Client: Which surface does my minibinder cover on its target, a homeobox domain-containing protein from Rotaria?

Target: MVHEDFIWQFFAERAAQFVQVEKNFTNEQIQYLRQYYTTNKCPGIDEIEEIANHLNINGIIYQINLLNWFCGALIAELAVEQRRYEAKITAA

Starting binder: NEEEEEEEEEKKKIKKLIKQFLKMIAILLEAQAIALEEMEKNGSSEEAIKEFQKDKKFLQFAFEMALALLRKLNSQ

The two are predicted to dock like this:
């Protein structure tokens, strides 16, 4: 058994920490972030500042909340893609 | 050979997502260092700082785990 299964278990168990950040956003803000994610999954700091300006939020704590949100979205998509990959290698 | 091509495409998607995650974690760690300095300067409570530092340790570990996974996938 490859130890990558333990790594995926770690991310699955810790995804809740990233999800907690969503309580800091309104539903409308989350809809905007989800739309943004479809076009840019890995915003840099300049782009995070642009997102913050669009959402009318300021300060380093809100930038950290935005960064955590994108990390959470990436882990969620990774979990989906990992399940698809596992299905493909076991179907053979 | 369609199955092998689909397997390789899925593997490439996973590698790309891991690389994006590593970049985001690195940016987040830098932002957290700045925020921690501000919290200490502004007199944030010991509990708030301690909770914030738990996030940093988690992110460092998450970074190491993601990097290990990427190395494993690259070796296949």

Consultant: A largely hydrophobic, helical surface with charged edges. The binder's first helix runs from target Y85 past L78 and C71 to I60, while its second lies against the target's N-terminal helix around F10. Every structure and outcome here is a computational prediction, not a measurement.

Client: Binder I14 touches target E81 and Y85, and binder I27 touches target L67. Is binding predicted to survive I14M with I27D intact?

Consultant: Yes, and it improves, making this mutant the current lead. M14 adds target L78 and Q82, while D27 shifts to target I45. Flexible methionine may fill its site better, though either substitution could be responsible.

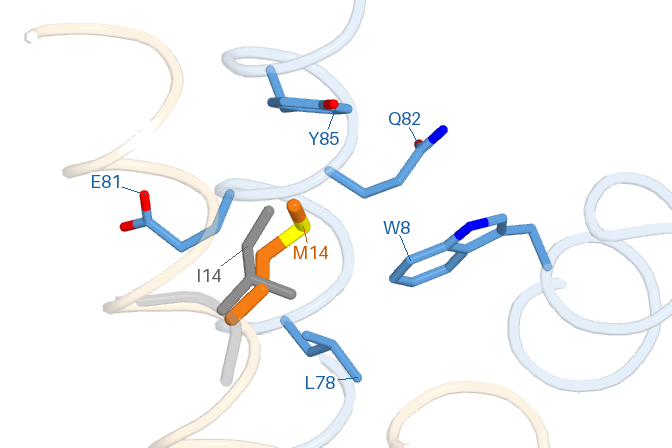
I14M among target W8, L78, E81, Q82 and Y85, with the old side chain gray, the new orange and target residues blue. The close-ups each come from a single predicted structure, whose polar contacts are dashed; the text goes by what most predictions agree on, which may be fewer bonds.

Client: Binder L28 rests on target I64, L67 and N68; binder K72 meets target E4 and hydrogen-bonds to V2's backbone. Is L28Q with K72A expected to enhance or reduce affinity?

Consultant: Expected to reduce it. Q28 hydrogen-bonds to target N68 but leaves I64, and A72 has no lasting contact. The new bond probably cannot repay those losses.

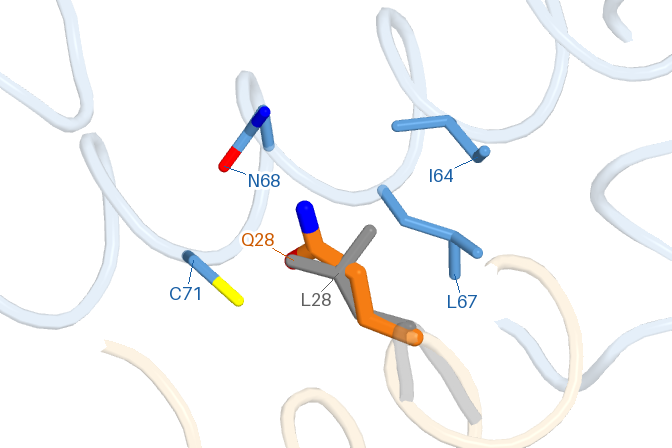
L28Q beside target I64, L67, N68 and C71.

Client: Binder I18 lies against target L78. Is binding predicted to be better with I18E?

Consultant: No, far worse. E18 still meets target L78, so the likely cost is burying a carboxylate against a hydrophobic side chain.

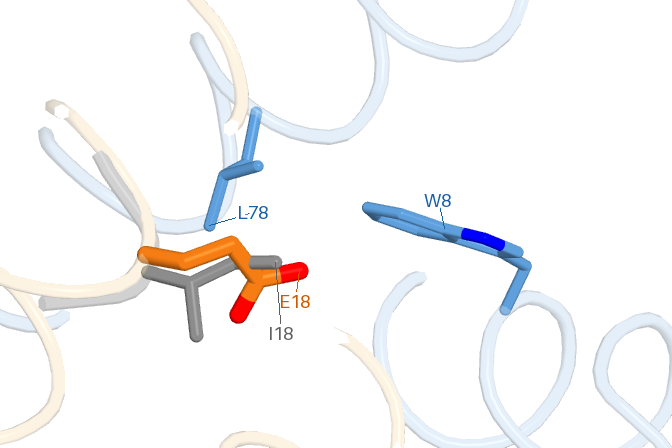
I18E near target W8 and L78.

Client: Binder A66 grazes target F11. How does the prediction rate A66P: helps, hurts or neutral?

Consultant: Hurts. P66 sits against target F11, but binder F21 and M65 lose that ring. Proline lacks a backbone amide hydrogen and may distort the second helix.

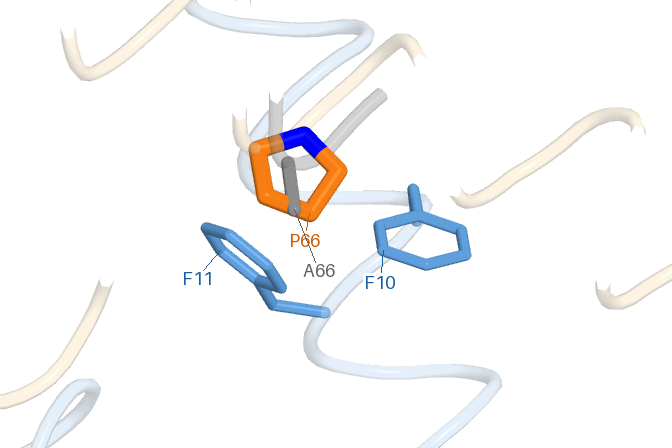
A66P near target F10 and F11.

Client: Binder E3 has no stable contact, while binder E10 touches target E81, R84 and Y85. Does modelled binding survive E3S with E10G?

Consultant: Yes, about unchanged, so the lead stays. S3 brushes target A92, and G10 makes no lasting contact. Relief from repulsion by target E81 may offset the lost packing.

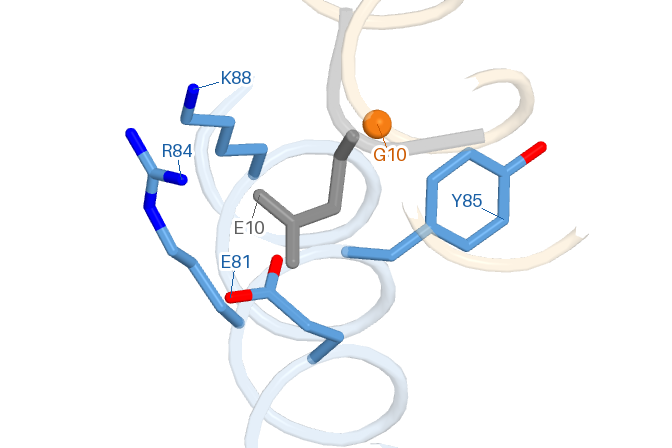
E10G near target E81, R84, Y85 and K88.

Client: Binder F21 nestles among target F11, F18, C71, L74 and I75. Is F21Y expected to enhance or reduce affinity?

Consultant: Expected to enhance it, and this becomes the current lead. Y21 keeps target F11, C71 and I75, and binder L69 gains target F11. No hydrogen bond appears for the hydroxyl, so the contacts leave the gain unexplained.

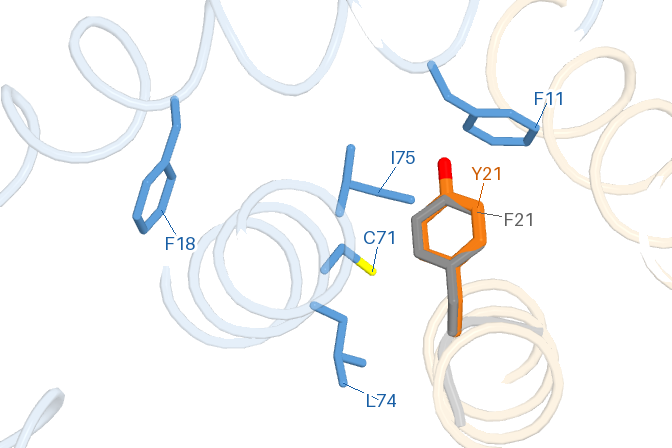
F21Y among target F11, F18, C71, L74 and I75.

Client: Binder M14 now touches target W8, L78, E81, Q82 and Y85; binder A31 skims target I60, I64 and L67. Is predicted binding better with M14F and A31L?

Consultant: No, much worse. F14 loses target Y85, while L31 presses on target I45, I60, Q63 and I64. Either bulkier side chain might keep the helix from seating well.

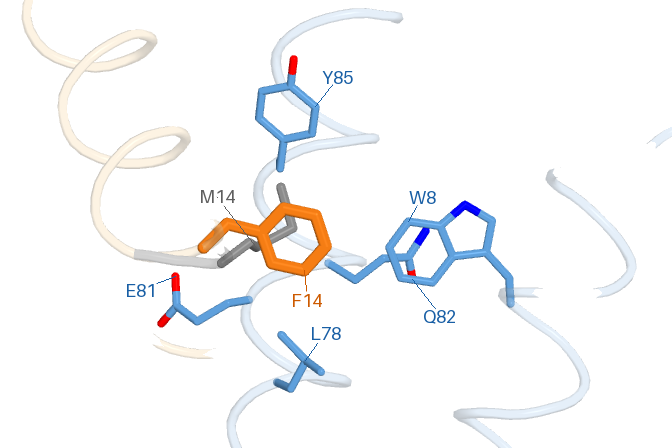
M14F among target W8, L78, E81, Q82 and Y85.

Client: Binder A35 contacts target I60, and binder K72 contacts target E4. How do you rate A35D with K72Y?

Consultant: It is predicted to hurt badly. No reliable bound arrangement emerges, so new contacts cannot be read. A charge facing hydrophobic target I60 is a plausible cause, but the tyrosine may contribute.

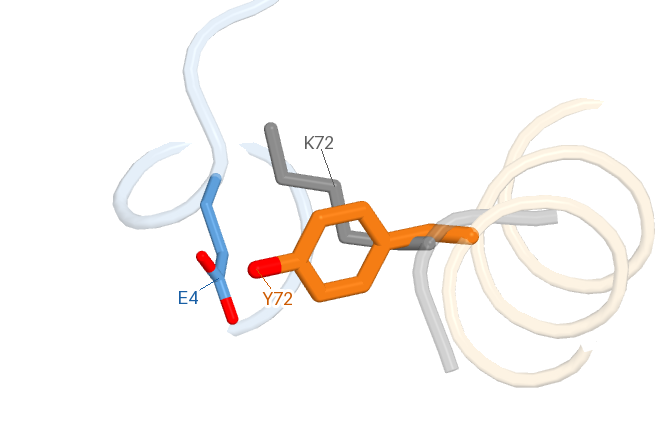
K72Y near target E4, with the mutant superimposed on the lead's pose.

Client: Binder M14 spans target W8 to Y85, and binder A35 meets target I60. Does predicted binding survive M14A with A35Q?

Consultant: No, it weakens sharply, again without a trustworthy pose. Alanine may leave a hollow at position 14, while glutamine may crowd target I60.

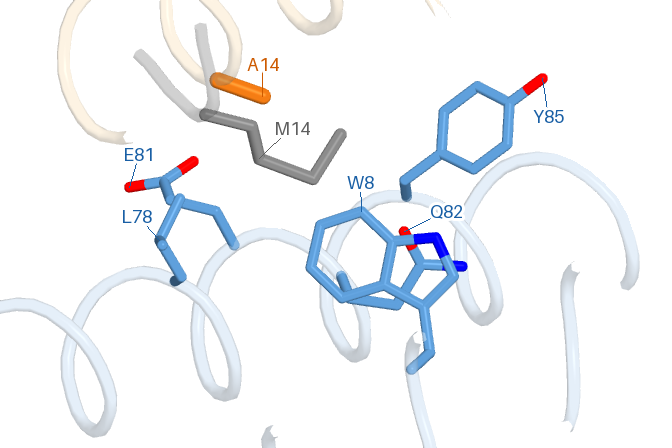
M14A with target W8, L78, E81, Q82 and Y85.

Client: Binder Q32 rests on target I64. Is Q32N, paired with M14F at the site around target L78, expected to enhance or reduce affinity?

Consultant: Expected to reduce it greatly. F14 misses target W8 and Y85, and the shorter N32 hardly reaches target I64. Both F14 mutants lose Y85, suggesting that a rigid ring fits poorly, though neither isolates it.

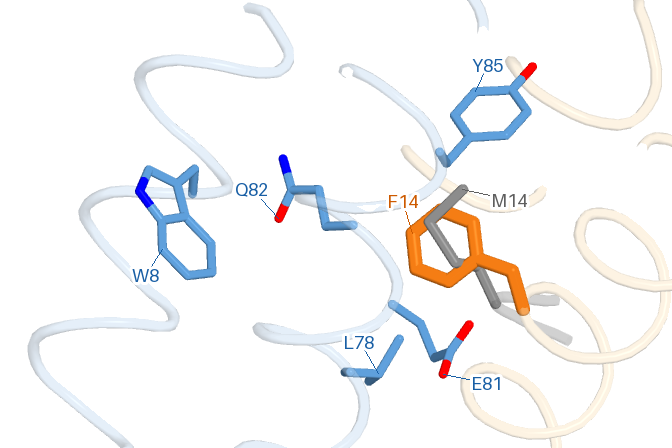
M14F beside target W8, L78, E81, Q82 and Y85.

Client: Binder D27 touches target I45, and binder A66 grazes target F11. Is modelled binding better with D27E and A66G?

Consultant: No, about the same, so neither is kept. E27 moves to target G44, and G66 still skims target F11. This loop seems to accept either acid, and glycine adds no bulk.

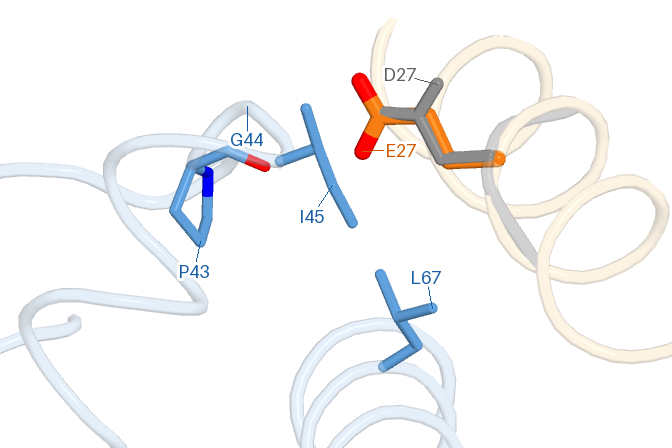
D27E near target P43, G44, I45 and L67.

Client: Binder L17 lies on target E77 and L78; binder M65 covers target V2, F6, I7, F10 and F11. How is L17Y with M65Q rated?

Consultant: It is predicted to hurt severely. Y17 hydrogen-bonds to target K41 and E77, but Q65 retains only target F10 and F11. Putting an amide in that hydrophobic patch may outweigh the bonds, although the tyrosine could also be costly.

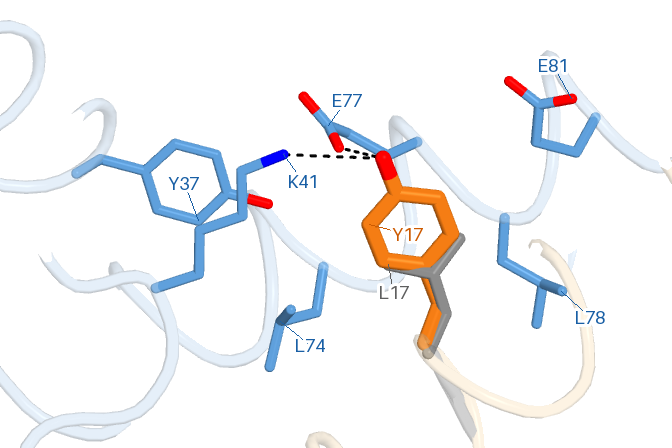
L17Y among target Y37, K41, L74, E77, L78 and E81.

Client: Binder K11 brushes target Y85, and binder Y21 contacts target F11, C71 and I75. Does predicted binding survive K11R with Y21F intact?

Consultant: No, it weakens. R11 also just brushes target Y85. F21 regains target F18 and L74, but binder L69 loses target F11. Given the earlier F21Y result, the reversal is the likelier cause.

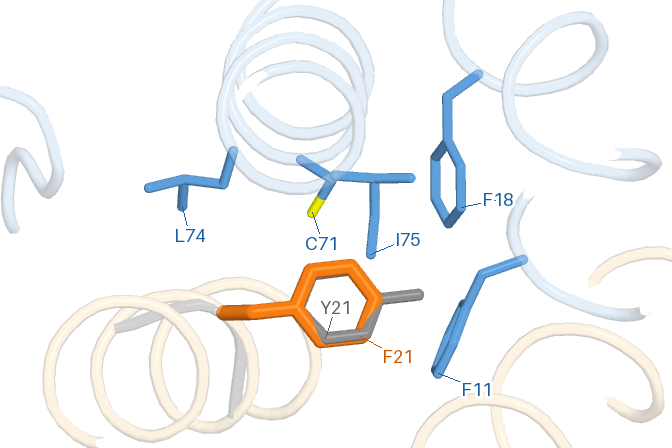
Y21F among target F11, F18, C71, L74 and I75.

Client: Binder A66 lightly touches target F11, and binder K72 sits on target E4. Is A66N with K72R expected to enhance or reduce affinity?

Consultant: Expected to reduce it greatly. N66 grazes target F10, I75 and L78, and binder Y21 loses target F11. R72 trades target E4 for a hydrogen bond to V2's backbone. A larger, polar residue at 66 may disturb the hydrophobic core, but its share is uncertain.

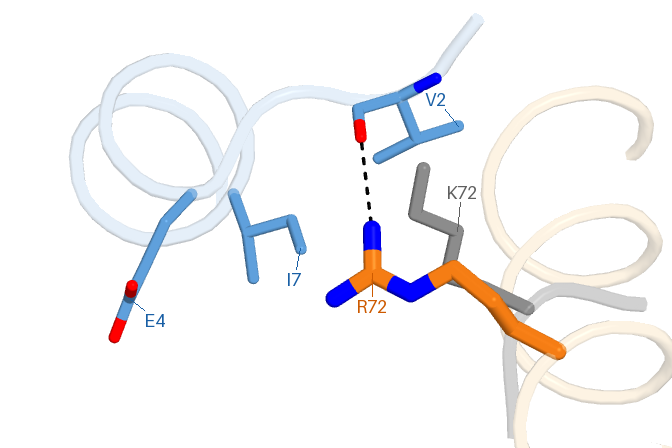
K72R near target V2, E4 and I7.

Client: Binder M24 covers target C42, P43, L67 and F70. Is predicted binding better with M24V?

Consultant: No, about the same, so methionine stays. V24 touches target C42, L67 and C71, and binder Y21 picks up target L74. A smaller hydrophobic residue apparently suffices.

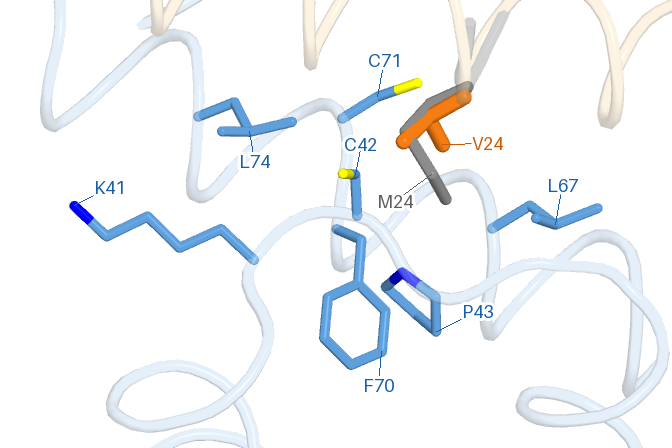
M24V among target K41, C42, P43, L67, F70, C71 and L74.

Client: Binder Q20 meets target C42 and L74, and binder A62 faces target F10. How do you rate Q20G with A62W?

Consultant: It is predicted to hurt badly. G20 keeps only faint contact. W62 reaches target F10, F11 and R14, but binder F58 loses target F10. Tryptophan may displace its neighbor, and glycine may loosen the first helix.

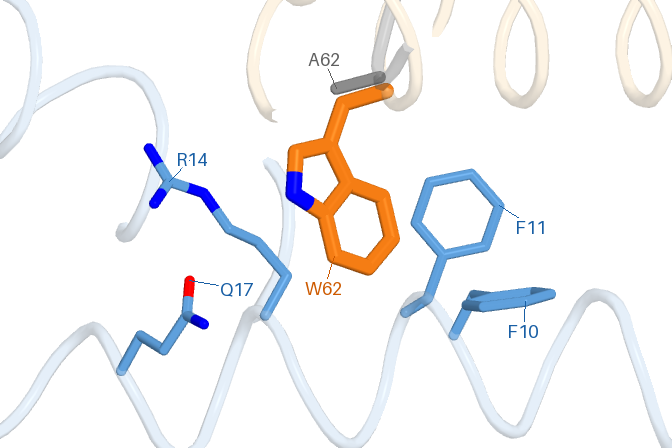
A62W beside target F10, F11, R14 and Q17.

Client: Binder M14 reaches target W8 as well as L78 and Y85, and binder Q32 touches target I64. Does modelled binding survive M14L with Q32W?

Consultant: No, it weakens greatly. L14 loses only target W8, and W32 still meets target I64. Methionine's unbranched reach may matter, or tryptophan may be too large; these contacts hardly explain so big a drop.

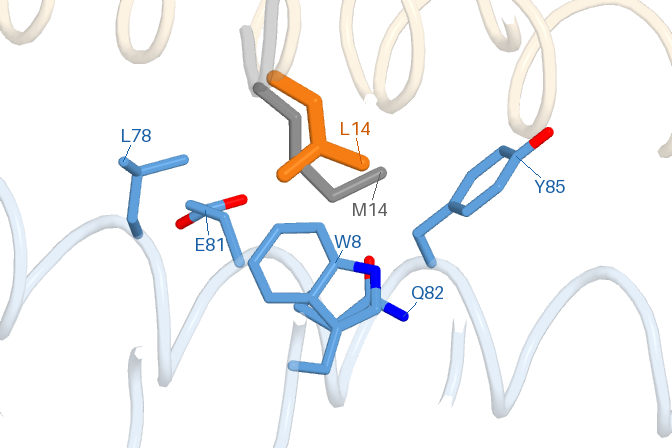
M14L among target W8, L78, E81, Q82 and Y85.

Client: Binder M39 has no persistent contact with the target. Is M39Y expected to enhance or reduce affinity?

Consultant: Expected to do neither, and the lead stands. Y39 only skims target I61, probably too peripheral to matter.

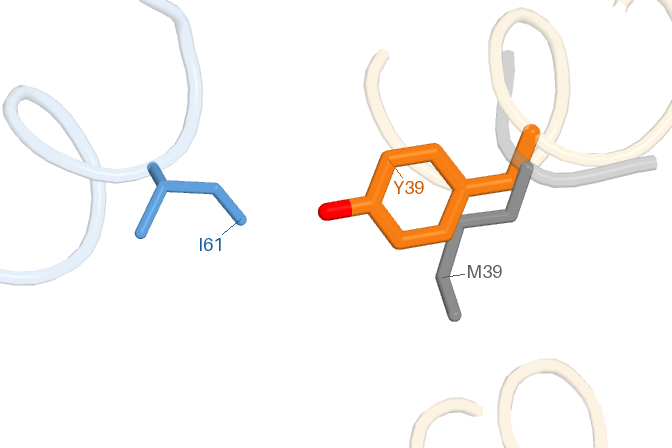
M39Y near target I61.

Client: Binder E7 grazes target Y85, K88, I89 and A92, while binder K72 touches target E4. Is predicted binding better with E7I and K72I?

Consultant: Yes, better, and both enter the current lead. I7 settles on target Y85 and I89, binder K11 gains target Y85, and I72 keeps target E4. Isoleucine plausibly suits that nonpolar patch better than glutamate, but the substitutions are not separated.

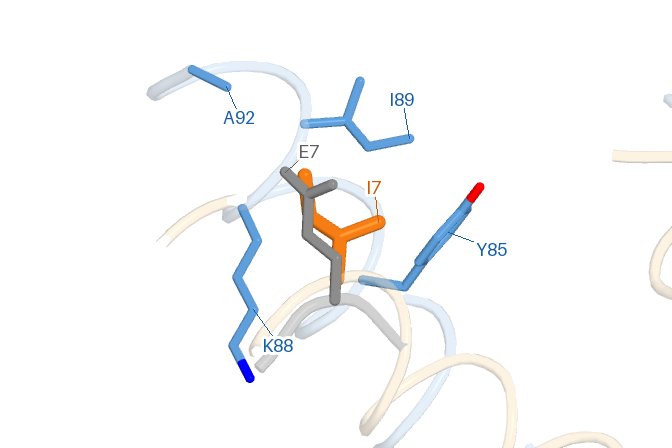
E7I beside target Y85, K88, I89 and A92.

Client: Which design is best overall?

Consultant: That one, carrying E7I, I14M, F21Y, I27D and K72I. It is predicted to bind far better than the start, with a confidently modelled interface.

Final binder: NEEEEEIEEEKKKMKKLIKQYLKMIADLLEAQAIALEEMEKNGSSEEAIKEFQKDKKFLQFAFEMALALLRILNSQ

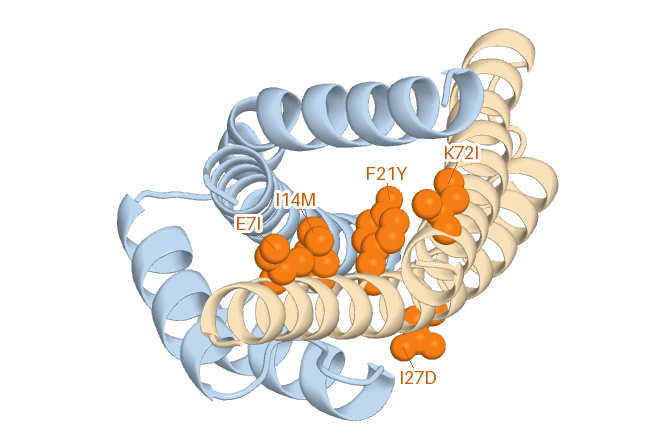
The final complex, target pale blue and binder pale orange, with side chains that differ from the start as orange spheres.

Client: So what does this target want from a binder?

Consultant: The predictions favor a mostly hydrophobic face across both helices. The clearest evidence supports binder Y21 against target F11, C71 and I75, and a nonpolar residue at binder 18 against target L78. Paired substitutions suggest binder I7 on target Y85 and I89, flexible M14 between target W8 and Y85, L28 on target I64 and L67, and M65 on the patch around target F10.

They also lean toward small residues at binder 31, 35, 62 and 66. Binder 24 accepts methionine or valine, and 3, 10, 27 and 39 appear tolerant. They disfavor an acid at 18, proline at 66 and, less certainly, added bulk in tight sites or hydrogen bonds gained at the expense of hydrophobic packing.